# A nanobody against ribonuclease P protein

The target was the ribonuclease P protein component from Micrococcaceae.

Target sequence: MLPQHQRIRTAAQFSDTQRSGSRFGNRNVVVSANIRTDAAEAPRAGFIVSKAVGNAVTRNRVKRRLRAIVTEVFDRDLGVDLSDGSIDLVVRALPASAHLDFDDLRESTTHAVHGALRKFMRRGQ

Starting nanobody, numbered sequentially rather than by an antibody scheme: QLQLVESGGGLVQAGGSMRLSCAASRNIIEFVYGWHRQAPGKQRELVAKIFGVRINYADSVKGRFTISRDNTKNTVYLQMNSLKVEDTAVYYCAAAYILTHKSYWGQGTQVTVSS

Predicted structure:
């Protein structure tokens, strides 16, 4: 589970990430990624799962699965010492994500997270 | 793997200028690059960092040092102006790919600022 201090919680935090970050998506998810340069904090994530994804039971299940996947990505892939930077992710589920098994959702979400971060690094190049 | 080679160090008088270069053995676009320095008896400290469109400087060098890069030459630069004796250190180029725990370091280049 993603710890409380690694969750984006306010409307301002969501909006800042989406406006300042880089967006990358596939059939199942869209990720916005921003790297802030003014704080040495753990990476953070927020999740958007609208009614288009399904009923409340389905939406809660999708959100829990996405949180677990992003925790894996933070632990495995984002260990580079930025010392004065912090990664913020906003993960939006698309309706198709509700129909995947966990391993396929992991692959699809990881693909989008990596794509958004790589796009951020290539911005202005 | 990624190899980093620093150049441009040497002796300079206080108030002078010097430019360090860090040549990388491959494309640097998706890497976080930094210059670090270590003075005798002190811990290594970050001087400047560049990644994507972001740049960050240590407070002690803001306004005097400028980090830049040339992606076509796979090279990162540190322009050092208004040098002070306290800038004397071994300067290291460092890099990491954003999606990995592994950092790469050059061998370092000595910068000596005389009064």
């Amino acid at each position: 589970m993603l710890p409380q201090h690694q969750r984006i919680r306010t409307a301002a935090q969501f909006s800042d990430t989406q406006r300042s970050g880089s967006r990358f998506g596939n059939r199942n998810v869209v990720v916005s990624a921003n790297i802030r340069t003014d704080a040495a904090e753990a990476p953070r994530a927020g999740f958007i799962v609208s009614k288009a994804v399904g009923n409340a039971v389905t939406r809660n299940r999708v959100k829990r699965r996405l949180r677990a996947i992003v925790t894996e990505v933070f632990d495995r892939d984002l260990g580079v010492d930025l010392s004065d930077g912090s990664i913020d992710l906003v993960v939006r589920a698309l309706p198709a994500s509700a129909h995947l098994d966990f391993d396929d959702l992991r692959e699809s979400t990881t693909h989008a997270v990596h794509g958004a971060l790589r796009k951020f690094m290539r911005r202005g190049q | 793997q990624l190899q980093l080679v620093e150049s441009g160090g040497g002796l300079v008088q206080a108030g002078g200028s010097m430019r360090l270069s860090c040549a990388a053995s491959r494309n640097i676009i998706e890497f976080v690059y930094g210059w670090h320095r270590q003075a005798p008896g002190k811990q290594r400290e970050l001087v400047a960092k560049i990644f994507g469109v972001r740049i960050n400087y240590a407070d002690s060098v803001k306004g005097r040092f400028t980090i830049s890069r040339d992606n076509t030459k796979n090279t990162v630069y540190l322009q050092m102006n208004s040098l002070k004796v306290e800038d004397t250190a071994v300067y290291y180029c460092a890099a990491a790919y954003i999606l990995t725990h592994k950092s790469y370091w050059g061998q370092g280049t000595q910068v000596t600022v005389s009064s």

All structures and outcomes here were predicted by computer, and none was measured.

## CDR2 and the target strand

The first mutant carried Ile55→Thr, and the bottom line was improved predicted binding. Binder Ile55 had no steady partner, whereas Thr55 grazed target Thr37. Next door, binder Asn56 traded its hydrogen bond to target Asp84 for one to the Thr37 backbone, so the benefit may have come from a small shift of the loop. This mutant became the current lead.

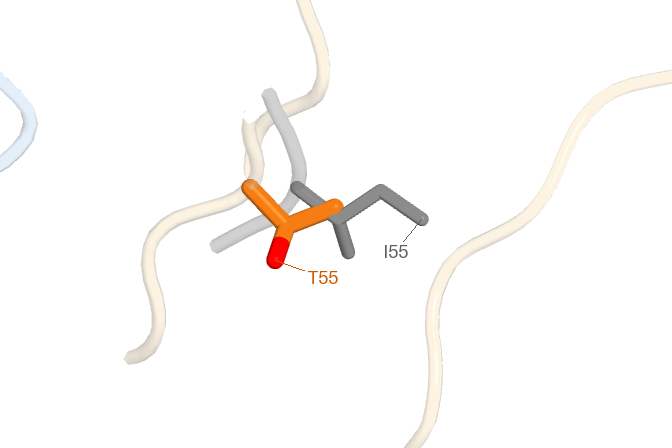
Ile55→Thr, with the old side chain gray and the new one orange; target residues, blue in the close-ups, are too distant to appear here. The close-ups each come from a single predicted structure, whose polar contacts are dashed; the text goes by what most predictions agree on, which may be fewer bonds.

Grafting Phe51→Val onto the current lead improved its modelled grip. Both side chains rested against target Ile35, Thr37 and Met121. Around them, binder Lys49 replaced Arg54 against target Thr37, binder Val53 reached target Gly124, and binder Ile29 exchanged packing for a backbone hydrogen bond to target Gln125. Valine probably covered this largely nonpolar patch with less crowding, and it was carried forward.

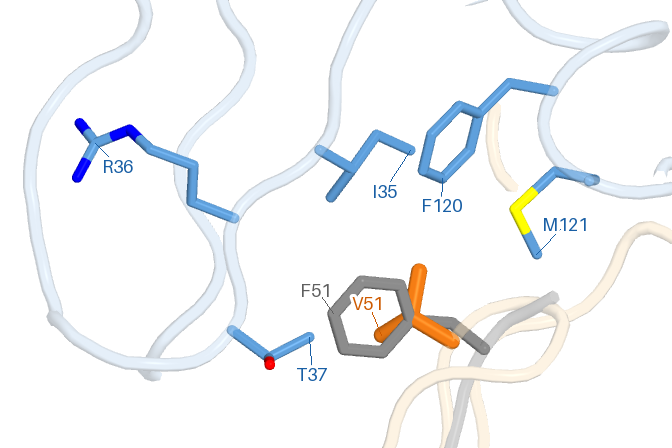
Phe51→Val beside target Ile35, Thr37 and Met121.

## CDR1 near target Leu82

The predicted effect of Tyr33→Pro on binding was neutral. Tyrosine had only brushed target Leu82, and proline made no lasting contact. Binder Ile29 regained its packing against target Gln125, while other contacts lapsed, including that of binder Val51 with target Met121. The tyrosine ring seemed dispensable, but the mutation was not kept.

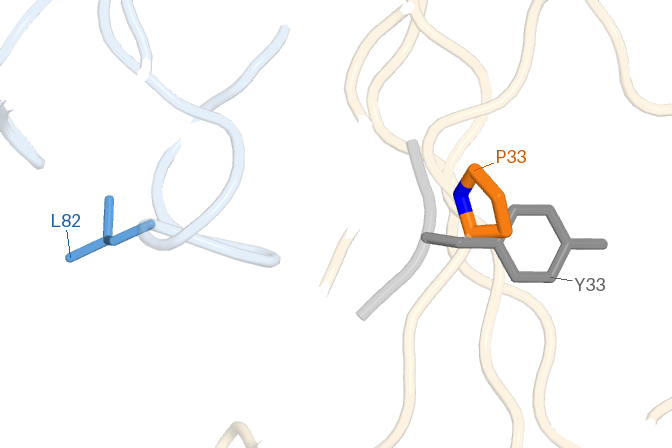
Tyr33→Pro near target Leu82.

## CDR3 and the target helices

For His101→Asn, the bottom line was essentially unchanged predicted binding. Histidine had lain along target residues 76–79 and hydrogen-bonded to the backbone of Asp75, Arg76 and Leu78. Asparagine retained only the Gly79 contact. Polar contacts compete with water, which may explain why these were worth so little. The current lead kept histidine.

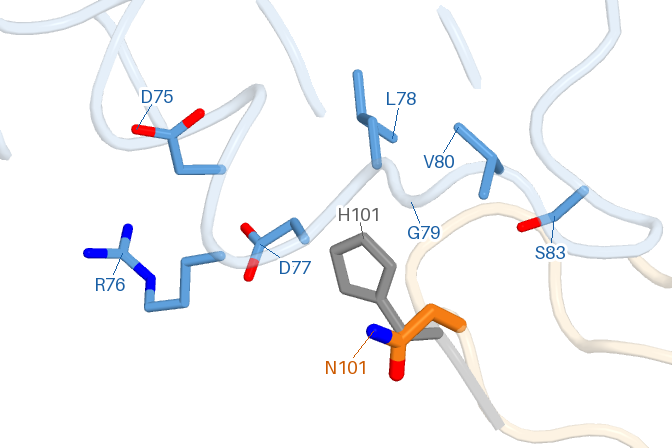
His101→Asn along the target stretch from Asp75 to Val80.

Grafting Leu99→Asn and His101→Ser onto the current lead greatly loosened its predicted grip, and both were dropped. Leucine had nestled against target His114, Leu117 and Arg118, but asparagine reached only His114. Serine lost the histidine's hydrogen bonds and touched only target Asp77, although binder Thr100 gained a backbone hydrogen bond with target Gly79. Since position 101 had just tolerated a change, the leucine was the likelier loss, but this pair could not establish that.

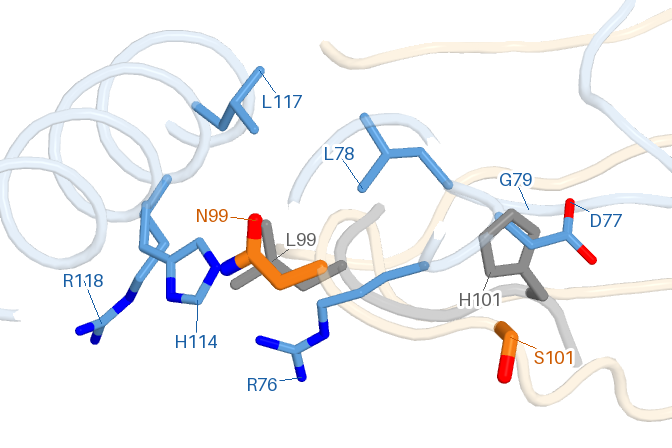
Leu99→Asn and His101→Ser with target Asp77, His114, Leu117 and Arg118.

The computed effect of Arg54→Val in CDR2 with Ile98→Tyr in CDR3 was strongly negative. Binder Arg54 had hydrogen-bonded to target Asn34 and the backbone of Ser20 and Ile35, and leaned on Phe120. Binder Ile98 had sat against target Ile35 and Met121. The mutant could not be placed reliably on the target, so its contacts were unknown and neither mutation could be singled out. Both were discarded.

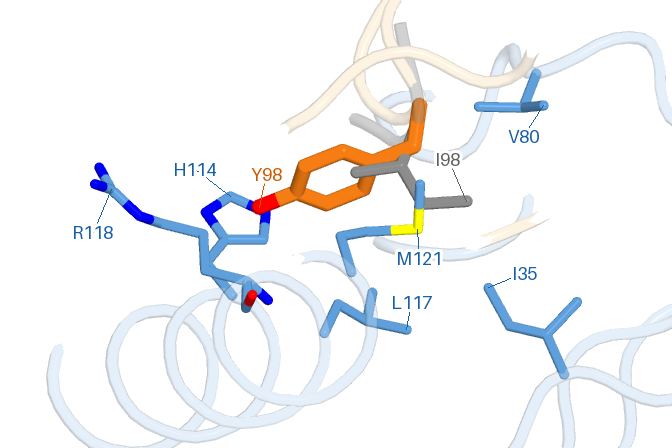
Ile98→Tyr among target Ile35, Val80, Leu117 and Met121.

## The CDR1 and CDR2 margins

With Phe31→Tyr and Tyr33→Met together, the bottom line was better predicted binding, and both entered the current lead. Binder position 31 still only skimmed target Met121, and position 33 lost its faint contact with target Leu82. Binder Ile29 gained packing against target Gln125, but that had also happened in the neutral proline mutant. The contacts did not explain this gain or assign it to either mutation.

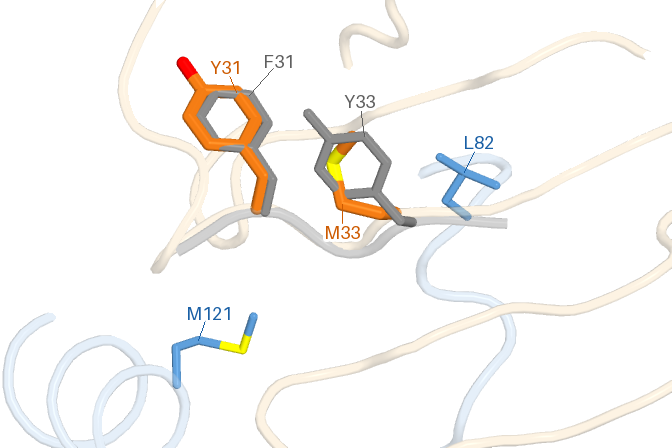
Phe31→Tyr and Tyr33→Met near target Leu82 and Met121.

Adding Asn56→Arg to the current lead left its modelled grip about the same. Arginine preserved the packing against target Thr37 and the hydrogen bond to its backbone, and added a salt bridge to target Asp84. The cost of dehydrating the charges and ordering a long side chain may have cancelled the attraction. Asparagine stayed.

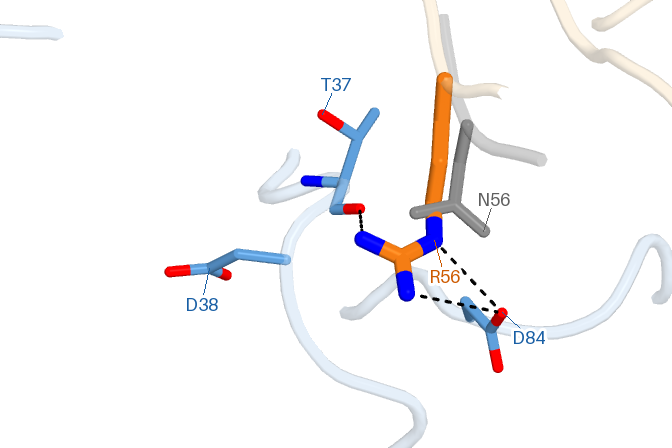
Asn56→Arg with target Thr37, Asp38 and Asp84.

## The patch at target Ile35 and Met121

The effect of Ile98→Leu on predicted binding was negative, so isoleucine was retained. Both isomers touched target Ile35 and Met121, leaving no lost partner to blame. Isoleucine branches closer to the backbone than leucine, and that shape may have fitted the patch more closely.

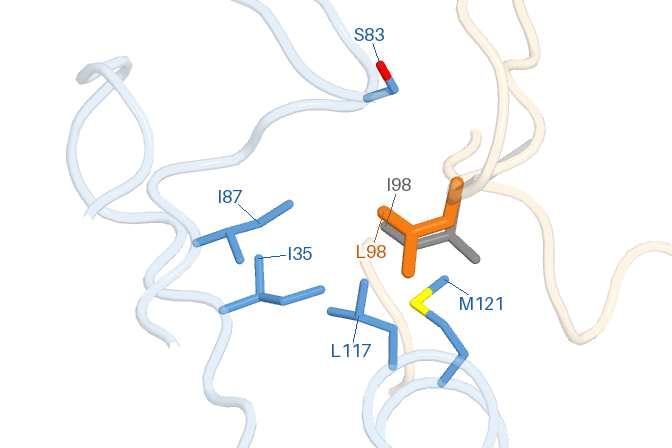
Ile98→Leu beside target Ile35, Leu117 and Met121.

Placing Ile98→Phe in the current lead loosened its computed grip. The ring kept target Met121 but left Ile35 for Leu117 and Arg118, both of which binder Leu99 ceased to touch. The larger side chain apparently intruded on its neighbor's site, and it was rejected.

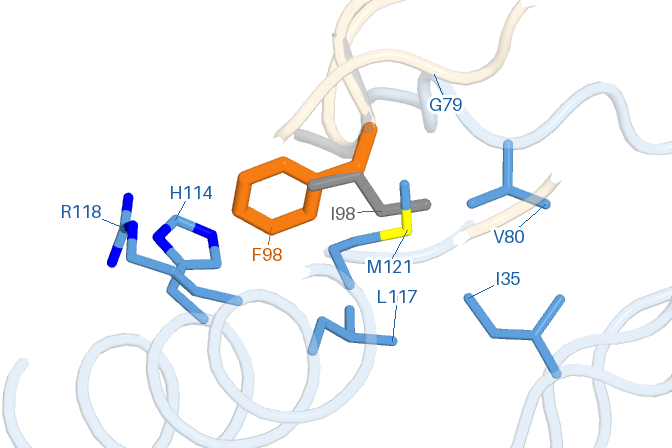
Ile98→Phe among target Ile35, Leu117, Arg118 and Met121.

## The target loops at Leu82 and Thr37

The verdict on Val32→Leu was little change in predicted binding. Valine had packed against target Leu82, whereas leucine made only glancing contacts with target Leu82, Asp84, Gly85 and Met121. Broader, lighter contact seemed a fair exchange, and the current lead kept valine.

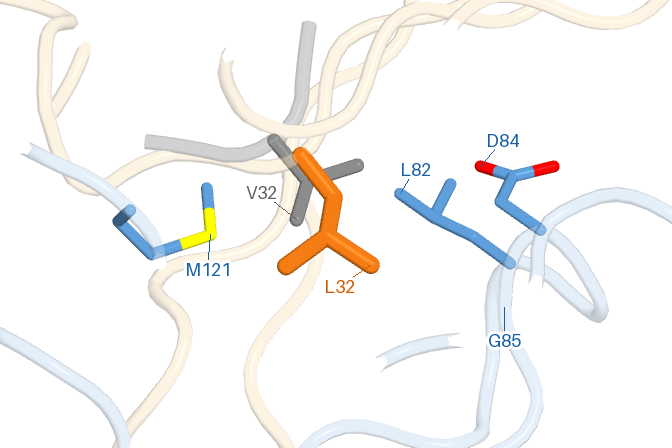
Val32→Leu near target Leu82, Asp84, Gly85 and Met121.

The modelled effect of Asn56→Ser on binding was neutral, and it was not adopted. Like asparagine and arginine, serine lay against target Thr37 and hydrogen-bonded to its backbone, which may be why all were interchangeable. The backbone of binder Thr55 lost its hydrogen bond to Thr37, while binder Lys49 picked up target Ser83.

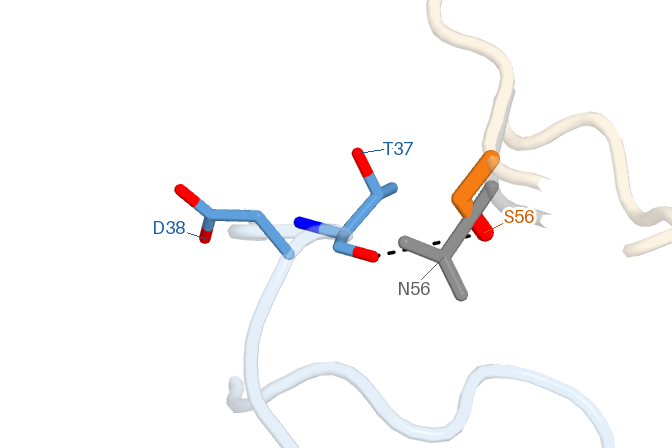
Asn56→Ser beside target Thr37 and Asp38.

## The target's C-terminal helix and tail

For Tyr31→Glu with Val53→Leu, the bottom line was poorer predicted binding. Glutamate grazed target Met121 as tyrosine had, and leucine added target Arg123 to valine's contact with Gly124. These contacts offered no clear cause, though a charge beside methionine or extra bulk against the tail might have been costly. Neither mutation was kept.

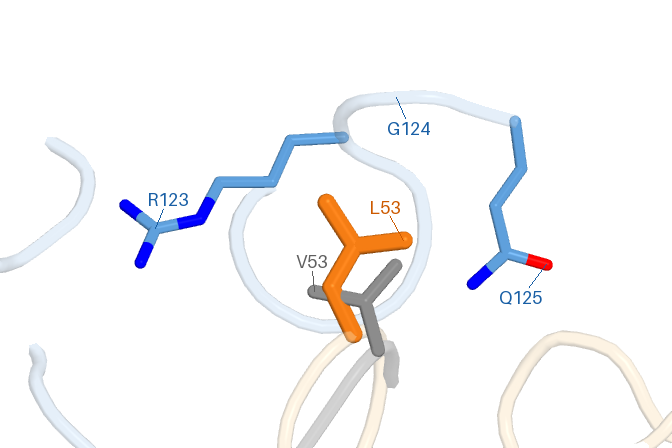
Val53→Leu against target Arg123, Gly124 and Gln125.

Grafting Tyr97→Val onto the current lead sharply weakened its predicted hold, so tyrosine stayed. The ring had made only slight contact with target Arg118, and valine had no steady partner. Binder Leu99 also lost Arg118, suggesting that Tyr97 supported the shape of CDR3. A residue can matter even when it hardly meets the target.

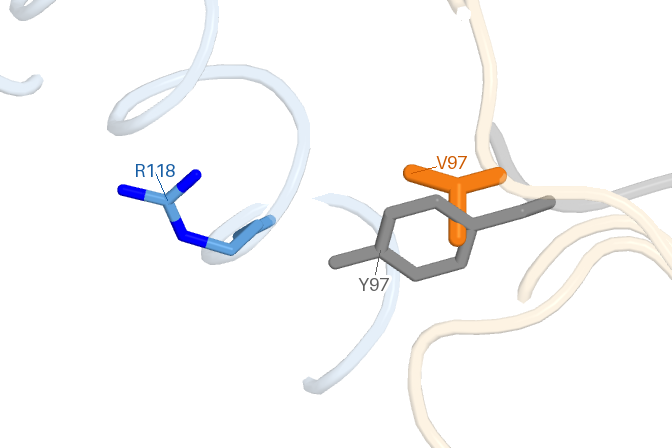
Tyr97→Val near target Arg118.

The joint effect of Glu30→Asp and Ile98→Val on computed binding was negative. Glutamate had packed against and formed salt bridges with target Arg118 and Arg122, while aspartate kept only the bridge to Arg122. Valine held target Met121 but exchanged Ile35 for Leu117. Each side chain was a carbon smaller, and either loss of reach could have been responsible. The pair was set aside.

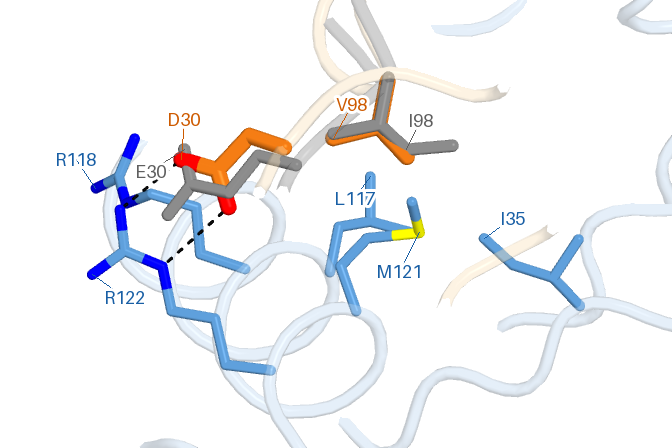
Glu30→Asp and Ile98→Val with target Ile35, Arg118, Met121 and Arg122.

The verdict on Leu99→Phe was weaker predicted binding. Phenylalanine retained target His114, Leu117 and Arg118 and even added Leu78. However, binder Val32, Val53 and Ile98 lost target Leu82, Gly124 and Ile35, respectively. The bulky ring may have nudged the nanobody out of position, and it was not carried forward.

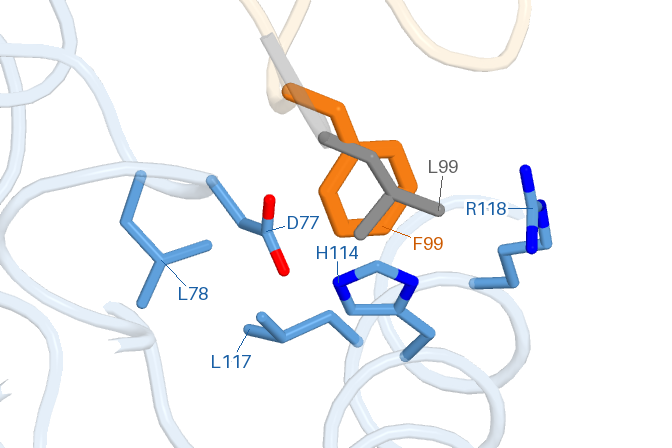
Leu99→Phe among target Leu78, His114, Leu117 and Arg118.

Introducing Leu99→Gln into the current lead greatly loosened its modelled grip. Glutamine touched target His114 and hydrogen-bonded to its backbone, but gave up Leu117 and Arg118, just as asparagine had. This single mutation supported the inference that the site needed nonpolar packing, which a new hydrogen bond did not replace. Leucine remained.

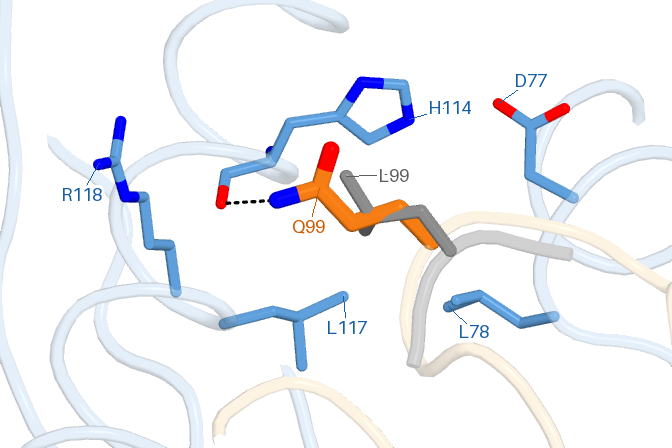
Leu99→Gln beside target His114, Leu117 and Arg118.

## The target loop from Val80 to Asp84

The predicted effect of Tyr31→Met with Val32→Asn was strongly negative, and both were dropped. Methionine brushed target Met121 much as tyrosine had. Asparagine swapped valine's packing against target Leu82 for a hydrogen bond to Asp84, and binder Leu99 lost target Arg118. Since leucine had been tolerated at position 32, polarity there was a plausible cause, although the methionine could not be excluded.

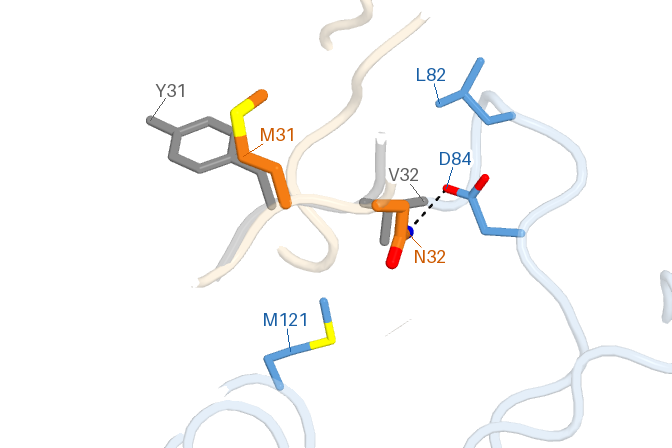
Tyr31→Met and Val32→Asn with target Leu82, Asp84 and Met121.

For Ala96→Pro with Ser103→Tyr, the bottom line was poorer computed binding. Alanine had fitted against target Val80 and Leu82, whereas proline merely skirted Asp81 and Asp84. Tyrosine replaced serine's light touch on target Asp81 with a hydrogen bond to Asp84, and binder Val32 lost target Leu82. Trading nonpolar packing for a polar contact again seemed unfavorable, though the mutations were not separated. Neither was retained.

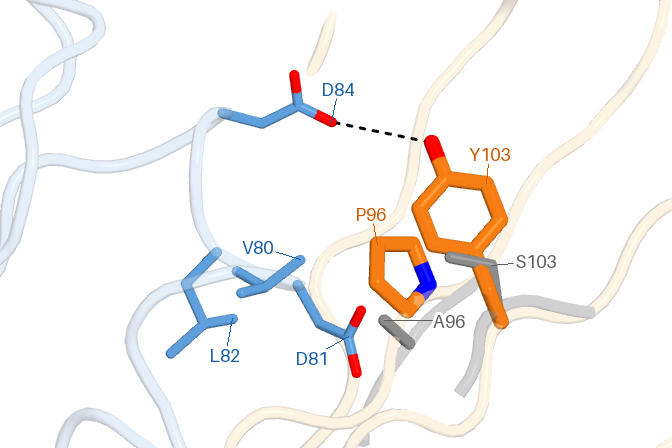
Ala96→Pro and Ser103→Tyr with target Val80, Asp81, Leu82 and Asp84.

## The whole interface

The best design in the series carried Phe31→Tyr, Tyr33→Met, Phe51→Val and Ile55→Thr. It was predicted to bind far better than the starting nanobody, with a confidently modelled interface.

Final sequence: QLQLVESGGGLVQAGGSMRLSCAASRNIIEYVMGWHRQAPGKQRELVAKIVGVRTNYADSVKGRFTISRDNTKNTVYLQMNSLKVEDTAVYYCAAAYILTHKSYWGQGTQVTVSS

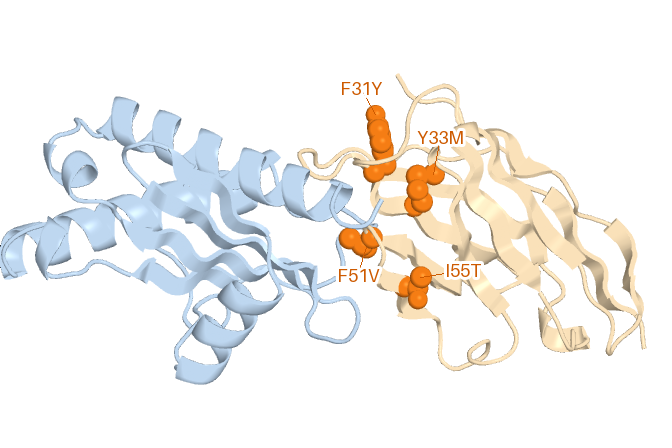
The final complex, with the target pale blue, the binder pale orange and side chains that differ from the start as orange spheres.

The predictions favored closely fitting aliphatic side chains at the heart of the interface: binder Val51 and Ile98 against target Ile35 and Met121, and binder Leu99 against target His114, Leu117 and Arg118. They also favored keeping binder Val32 and Ala96 as nonpolar cover for target Leu82, along with Tyr97 as a likely support for CDR3.

Around this core, the preferred design kept binder Glu30 paired with target Arg118 and Arg122, binder Arg54 hydrogen-bonded to the target strand, and binder Thr55 beside target Thr37, although Glu30 and Arg54 were varied only in double mutants. Binder positions 56 and 101 tolerated other polar residues.

The predictions argued against phenylalanine at binder positions 51, 98 and 99, against polar amides at 99, and against giving up nonpolar packing to gain a hydrogen bond.